# Mutating a minibinder against methylmalonyl-CoA/ethylmalonyl-CoA epimerase

The target is methylmalonyl-CoA/ethylmalonyl-CoA epimerase.

Target sequence: MSGTALLRLHHVGYAVKTIEPMAEAYVQRYGYELSTGIIHDQLQTAFVQFLKLAEDSAYLEFVAPDGQGSTLTTAARKSGGLNHLCYTVGPLEETIAALGEGGMRLISEPKAAVAFNGRRICWLVGDDPLPIELVERRNDNDRCEPGL

Starting binder: NDDPLERLIEFMENMIMIAASGENGKFTEKEIETAIEVLKKFSPEFSEEEIRAKFEELIEKYRRRQQ

Folding the sequences together gives this model.
């Protein structure tokens, strides 16, 4: 039973049409703090921003299309919504193997991610179409704080 | 209110976004085949040929944007 894989929720990915008004609304209504500025991830064709309630351990990640032809075009047109979940994990390869035995399919191999300061990420899909992101912790207390 | 073609396109766009990180929109052959197996699982309204053709079209559209 290795690694009961101490999964910790890192963020909920939430697709929106435009980040700034939604982030402002969440700050005003719910008391969110902006954990990053708006980040332009050109390879993913997305603007991204992380928010967190001060006492929460997990982030809300808004993702929005960066323009015409973005890979978020259809999601945003459909009023956005839940896009993915991300968990931090300790041993990345062991966790991938354990999830695979449970029926998950690895759809993106481990790669260093700039948004996570070079930590490796990967992506899996299982029993529903909601993608699951894993980000590798560097030690037991690593919260994988997102980059600016 | 969920159009199967629209849902398929959204899923394909999402998979392209996932796989494109750090690779300029290039999938490995293994990643493409895995994506098609996943797409087939959740889009029974479409044949593998239809899924593959549409996925390749969307990948090419993404690559043209990145140029």
């Amino acid at each position: 039973m290795s690694g009961t894989a101490l999964l910790r929720l890192h963020h909920v990915g939430y697709a929106v049409k435009t980040i700034e008004p939604m982030a402002e609304a969440y700050v005003q209504r719910y008391g969110y703090e902006l954990s990053t500025g708006i980040i332009h991830d050109q390879l993913q064709t997305a603007f991204v921003q992380f928010l967190k309630l001060a006492e929460d351990s997990a982030y809300l990640e808004f993702v929005a299309p960066d323009g015409q032809g973005s890979t978020l075009t259809t999601a945003a047109r459909k009023s956005g919504g839940l896009n993915h979940l991300c968990y931090t994990v300790g041993p990345l390869e062991e966790t991938i193997a354990a999830l695979g035995e449970g029926g998950m399919r690895l759809i993106s191999e481990p790669k260093a991610a700039v948004a996570f300061n070079g930590r490796r990420i990967c992506w899996l899909v299982g029993d529903d179409p909601l993608p699951i992101e894993l980000v590798e912790r560097r030690n037991d207390n690593d919260r994988c704080e997102p980059g600016l | 209110n969920d159009d199967p073609l629209e849902r398929l396109i959204e899923f394909m766009e999402n998979m392209i976004m996932i796989a494109a990180s750090g690779e300029n929109g290039k999938f490995t052959e293994k990643e493409i085949e895995t994506a098609i197996e996943v797409l087939k699982k959740f889009s029974p309204e479409f044949s593998e040929e239809e899924i593959r053709a549409k996925f390749e079209e969307l990948i090419e559209k993404y690559r043209r944007r990145q140029q």

All structures here are predicted, and every binding outcome is computed from them rather than measured.

1. In simulations of the complex, the binder's N14→Q variant binds more favorably than the starting design. N14, on helix 1, hydrogen-bonds to target N83. Glutamine carries the same amide one carbon farther out, where it bonds to the backbone of N83 and rests against target P131. The extra reach probably explains the gain, and this variant becomes the working design.

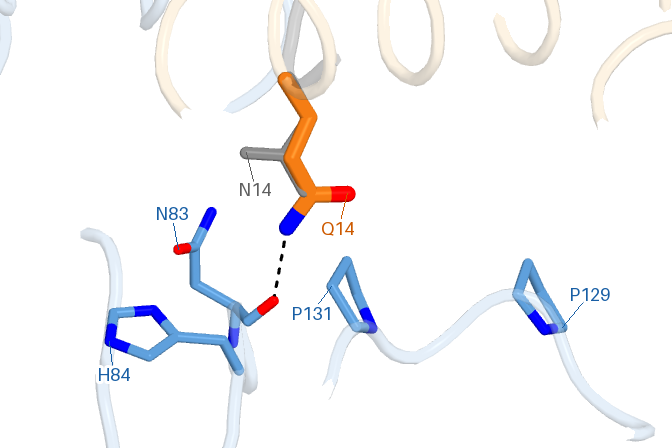
N14→Q, with the old side chain in gray, the new one in orange, and target N83, H84, P129 and P131 in blue. Each close-up shows one of several predicted models, with close polar atoms joined by dashes; the discussion ignores those that don't recur across predictions.

2. Introducing E6→L, K26→E and E31→H is expected to lower binding. On helix 1, L6 cannot keep the salt bridge to target R77, and loop residue 26 loses a backbone hydrogen bond to target K111. On helix 2, H31 gives up a salt bridge to K111 and a hydrogen bond to the backbone of target E109. Any of these losses could contribute, and the mutations are dropped.

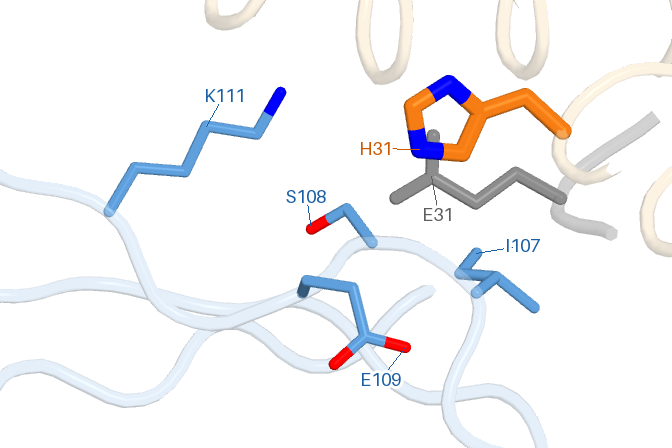
E31→H beside target I107, S108, E109 and K111.

3. All told, the D2→E variant is predicted to bind about as well as the working design. Loop residue D2 pairs with target K78 in the starting model, but with Q14 present neither acid holds a lasting contact. Length seems to matter little here, and D2 stays.

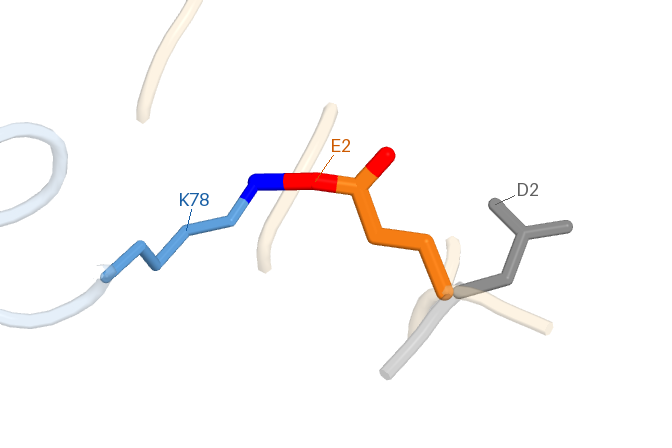
D2→E shown with target K78.

4. The next round tests E6→K, E10→D and E31→D. The computed verdict is a large loss. Reversing the charge at position 6 removes the salt bridge to target R77. D10, on helix 1, still pairs with target K78, but D31 loses its hold on target E109 and K111, perhaps because aspartate is too short. None of the three is kept.

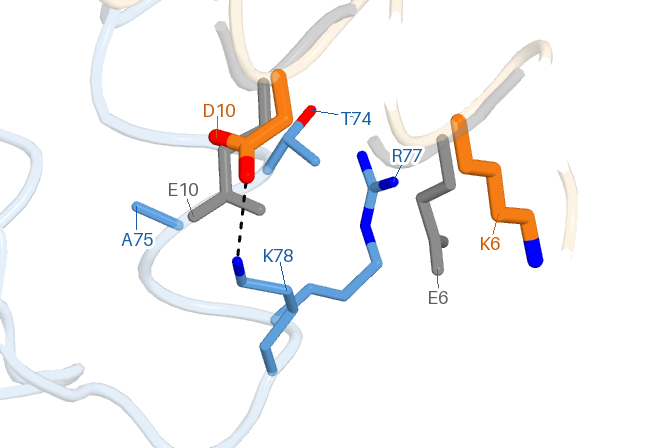
E10→D and E6→K beside target T74, A75, R77 and K78.

5. In the computational screen, A19→V, V38→E and Y62→K are predicted to weaken binding greatly. The variant cannot be placed reliably, so only the old contacts offer clues. A19, on helix 1, just grazes target K111, whereas V38, on helix 2, lies against target V125, and Y62, on helix 3, covers target L43, T45 and T71. Putting charges at two packing sites is plausibly costly, and the set is discarded.

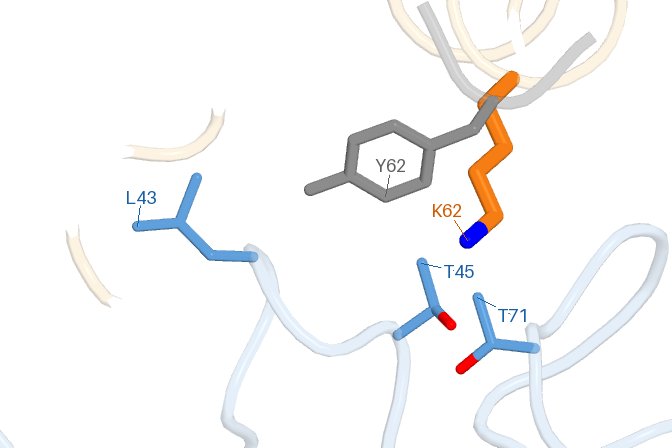
Y62→K laid onto the earlier design's pose, with target L43, T45 and T71.

6. When modelled with the target, the variant carrying M15→S, M17→A and E31→L binds far less favorably than the working design. Its placement is uncertain. In the working design, helix 1 sets M15 against target I107 and M17 against target Q44, T71 and L72. Small replacements probably leave these surfaces uncovered, while leucine cannot form the salt bridge of E31. The working design stands.

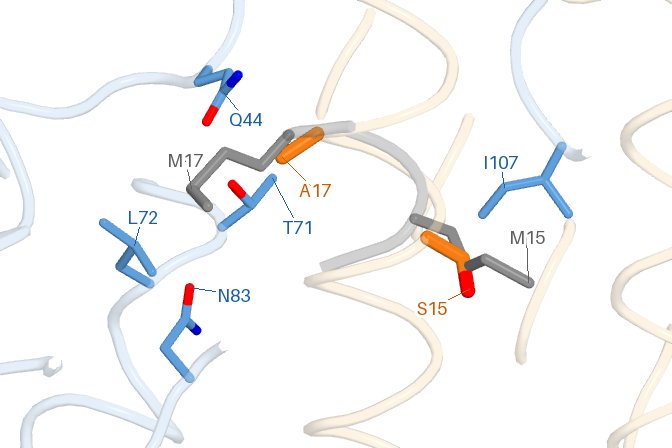
M17→A and M15→S with target Q44, T71, L72, N83 and I107.

7. Introducing A20→R, E23→Y and R65→Y is predicted to lower binding. R20, on helix 1, meets the same target residues as alanine, and loop residue Y23 keeps a backbone bond to target A112. On helix 3, however, Y65 loses the salt bridge to target D66 and the hydrogen bond to the backbone of target Q68. Binder M15 and M17 also lose contacts, so the cost may be shared. The set is rejected.

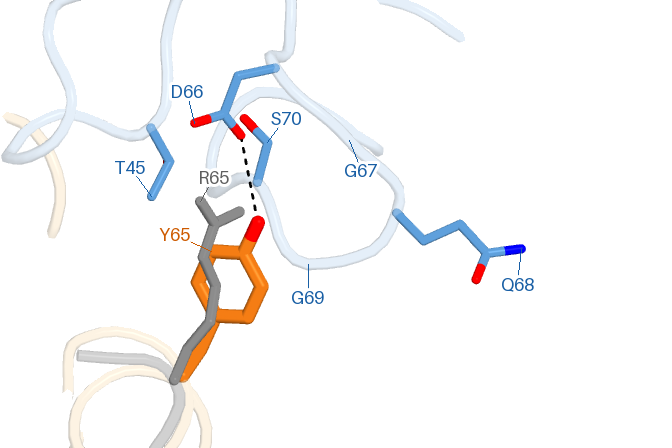
R65→Y beside target T45, D66, Q68 and G69.

8. Taken together, E13→N, E23→V and T34→F make predicted binding much weaker. No dependable model of the complex emerges. E13, on helix 1, ordinarily hydrogen-bonds to both the backbone and side chain of target T74, which the shorter asparagine may fail to reach. Phenylalanine may also be too bulky where T34, on helix 2, meets target I107. Nothing is carried forward.

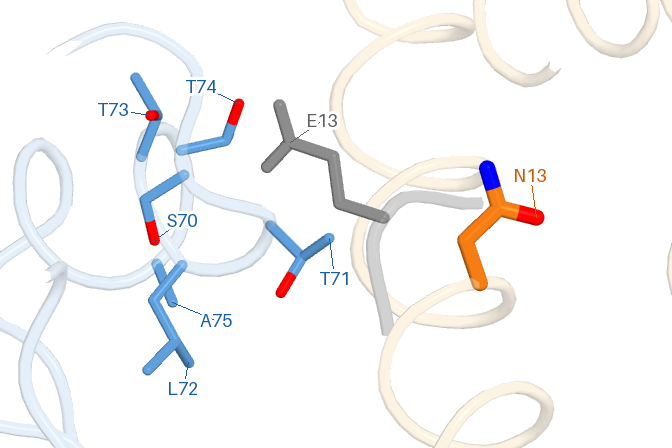
E13→N laid onto the earlier design's pose, with target residues S70 through A75.

9. For F11→M, I18→D and K41→E, the computed verdict is a large loss. The new contacts cannot be assigned with confidence. On helix 1, F11 normally touches target P129, and I18 sits against target W123 and P131; on helix 2, K41 bonds to the backbone of target G126. Aspartate on the nonpolar surface facing position 18 is a likely penalty, though it is not tested alone. All three are dropped.

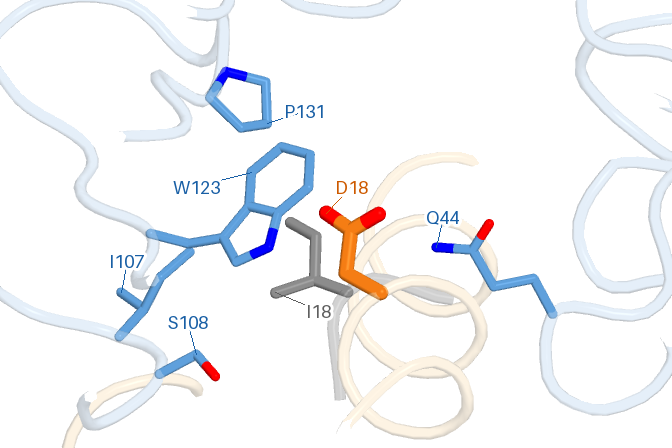
I18→D laid onto the earlier design's pose, with target I107, W123 and P131.

10. The screen predicts that E10→M, E23→P and K61→A weaken binding. M10 still lies against target K78 but cannot pair with its charge, and position 61, on helix 3, has no stable contact either way. Proline, which lacks an amide hydrogen and constrains the loop, loses the backbone bond from position 23 to target A112. Nearby binder K26 also releases target K111, suggesting a disturbed loop. The set is not kept.

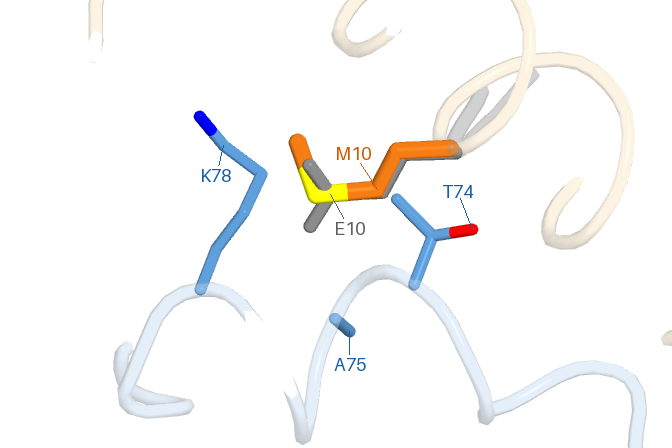
E10→M beside target T74, A75 and K78.

11. In simulations, the variant with M15→Y, S21→L and G22→A binds far less favorably than the working design. Y15 still meets target I107, but L21, at the end of helix 1, cannot make serine's hydrogen bond to target W123. In the adjoining loop, binder E23 parts from target A112, possibly because alanine restricts a turn that glycine allows. The mutations are discarded.

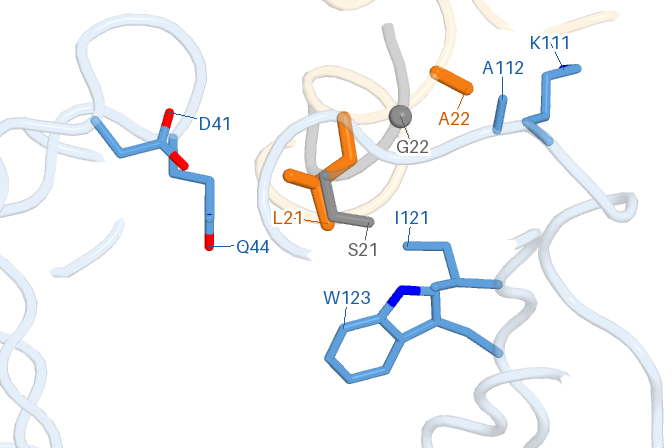
S21→L and G22→A with target Q44, K111, A112 and W123.

12. Introducing E10→Q is expected to leave binding essentially intact. Glutamine preserves the packing against target T74 and A75 and replaces the salt bridge to target K78 with a hydrogen bond. The charge at position 10 thus appears dispensable, but with no gain, E10 stays.

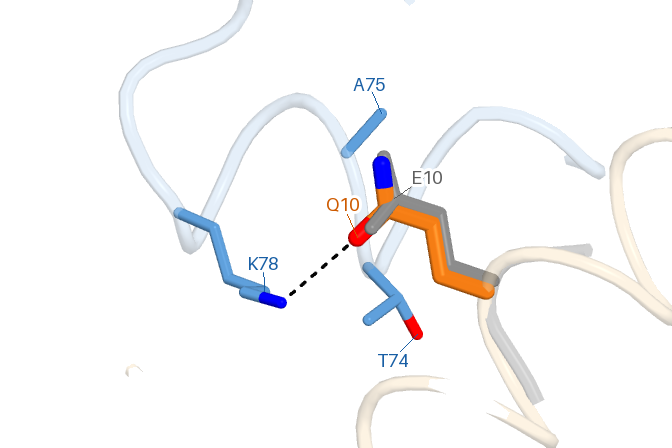
E10→Q beside target T74, A75 and K78.

13. Overall, the variant with E13→D, I16→M and S21→E is predicted to bind much more weakly. The model gives no trustworthy arrangement. Shortening E13 may break its hydrogen bonds to target T74, and methionine may fit differently where I16, on helix 1, meets target T71. Glutamate also brings bulk and charge to the serine site beside target W123. The working design is unchanged.

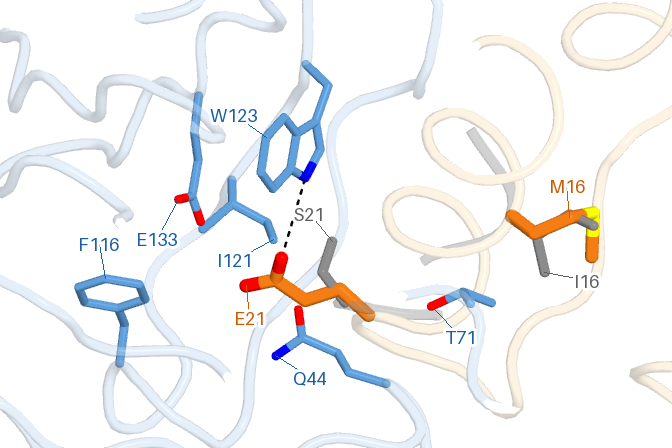
S21→E and I16→M with target Q44, T71, W123 and E133.

14. This round tests M17→F, A19→L and T34→V. The computed verdict is a gain. F17 keeps the backbone hydrogen bond to target Q44 and the packing against Q44 and L72, though it leaves target T71. L19 reaches target I107 and S108, which alanine does not. V34 adds target R105 to its contact with I107, and binder V38 now meets I107 too. Fuller nonpolar coverage of I107 may explain the gain, although no single mutation can be credited. All three join Q14 in the working design.

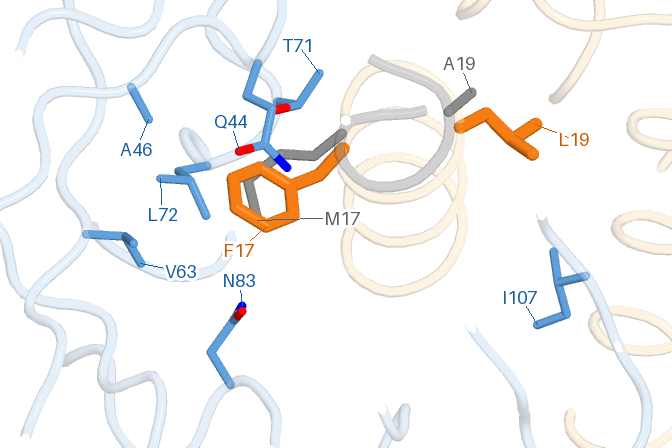
M17→F and A19→L with target Q44, T71, L72 and I107.

15. In the simulated complex, the variant with Q14→Y, F17→L and R65→E binds far less favorably than the new working design. L17 retains the contacts of phenylalanine. Y14 finds new packing but loses the hydrogen bond to the backbone of target N83. E65 loses the links to target D66 and Q68, and its charge may be repelled by D66. The set is rejected.

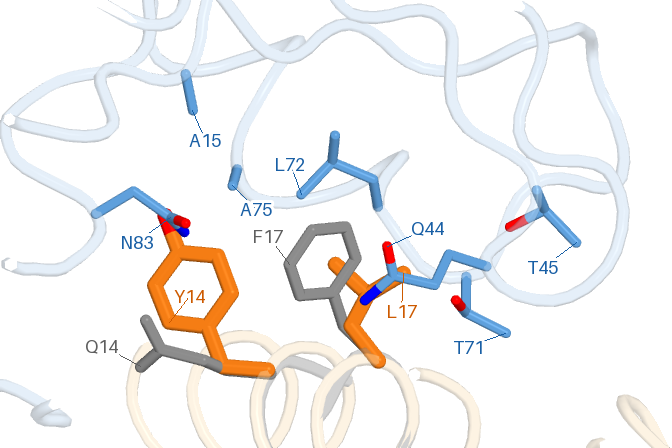
F17→L and Q14→Y with target Q44, L72, A75 and N83.

16. Introducing E10→L, T28→S and R65→K is predicted to leave binding about the same. K65 reproduces the contacts of arginine, including the salt bridge to target D66, and loop position 28 remains without a steady partner. L10 still covers target T74 and A75, while binder E6 takes over the pairing with target K78, perhaps compensating. These mutations are not adopted.

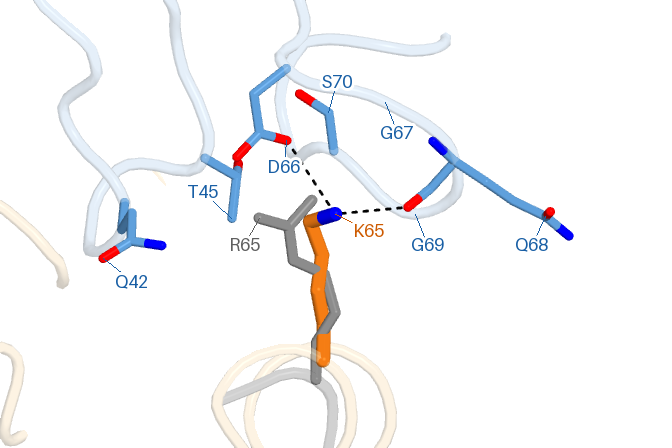
R65→K beside target T45, D66, Q68 and G69.

17. All told, G22→A, E31→F and Q66→A give much weaker modelled binding. F31 spreads across target I107, S108 and E109 but forfeits glutamate's hydrogen bond and salt bridge. A66, on helix 3, loses the bond to the backbone of target Q42. Binder S21 and E23 also lose their bonds to target W123 and A112, echoing round 11, which likewise includes G22→A. None is retained.

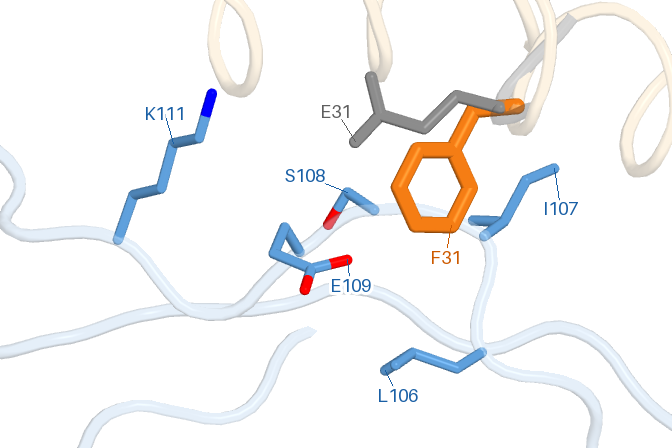
E31→F beside target I107, S108, E109 and K111.

18. In the screen, K30→Y is predicted to leave binding roughly unchanged. Tyrosine gives up the salt bridge from helix 2 to target E109 and only brushes target R105 and E109. Binder L19 also slips off target I107, and binder Q66 releases target Q42. The contacts do not explain why these losses cost so little. K30 stays.

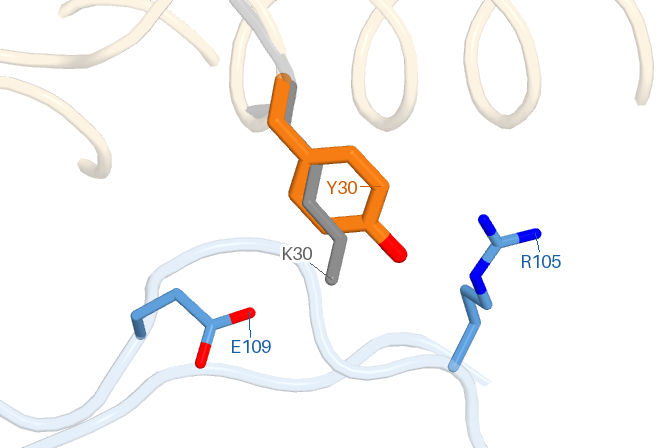
K30→Y beside target R105 and E109.

19. In simulations, the variant with L19→K, A20→R and S21→T binds far less favorably than the working design. K19 leaves target I107 and S108 and, despite a new backbone hydrogen bond, brings its positive charge close to target K111. R20 adds contact with target L43, and T21 exchanges the bond to target W123 for bonds to target Q44 and K111. Binder E13 and M15 lose contacts as well. Repulsion and a shifted helix 1 may outweigh the additions, and the set is dropped.

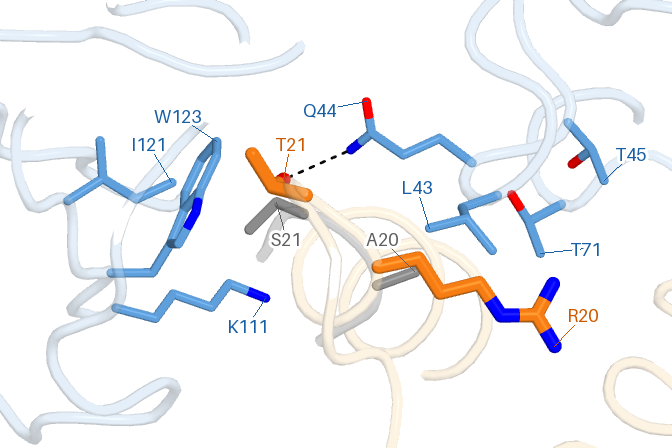
S21→T and A20→R with target L43, Q44, K111, I121 and W123.

The best design overall is that of round 14. It carries N14→Q, M17→F, A19→L and T34→V, has a confidently modelled interface, and is predicted to bind better than the starting design.

Final binder: NDDPLERLIEFMEQMIFILASGENGKFTEKEIEVAIEVLKKFSPEFSEEEIRAKFEELIEKYRRRQQ

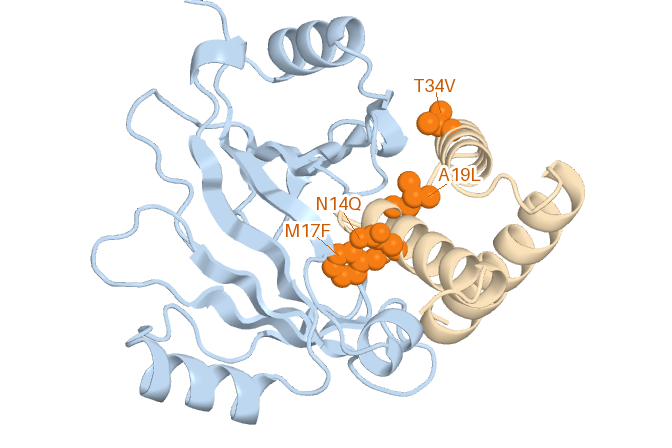
The final complex, with the target in pale blue, the binder in pale orange, and side chains that differ from the start as orange spheres.

Against this target, the predictions favor a nonpolar center on binder helices 1 and 2. M15, L19, V34 and V38 surround target I107, F17 covers target Q44 and L72, I18 meets target W123 and P131, and F11 and F42 rest on target P129. Within this region they favor glutamine over asparagine at position 14, the only gain traced to a single mutation.

They also favor polar groups of suitable reach: glutamate at binder position 13 for target T74, serine at 21 for target W123, glutamate at 31 for target E109 and K111, and arginine or lysine at 65 for target D66. Binder positions 2, 10, 28 and 30 appear more forgiving.

The changes to avoid are inferred from combined mutations and are therefore less certain. Predicted binding falls in variants that put charges at the binder's packing positions 18, 19, 38 or 62, shrink residues 15 and 17, or alter G22 and E23 in the loop that meets target A112. It also falls in every variant that replaces E13, S21 or E31, even when the replacement finds new contacts.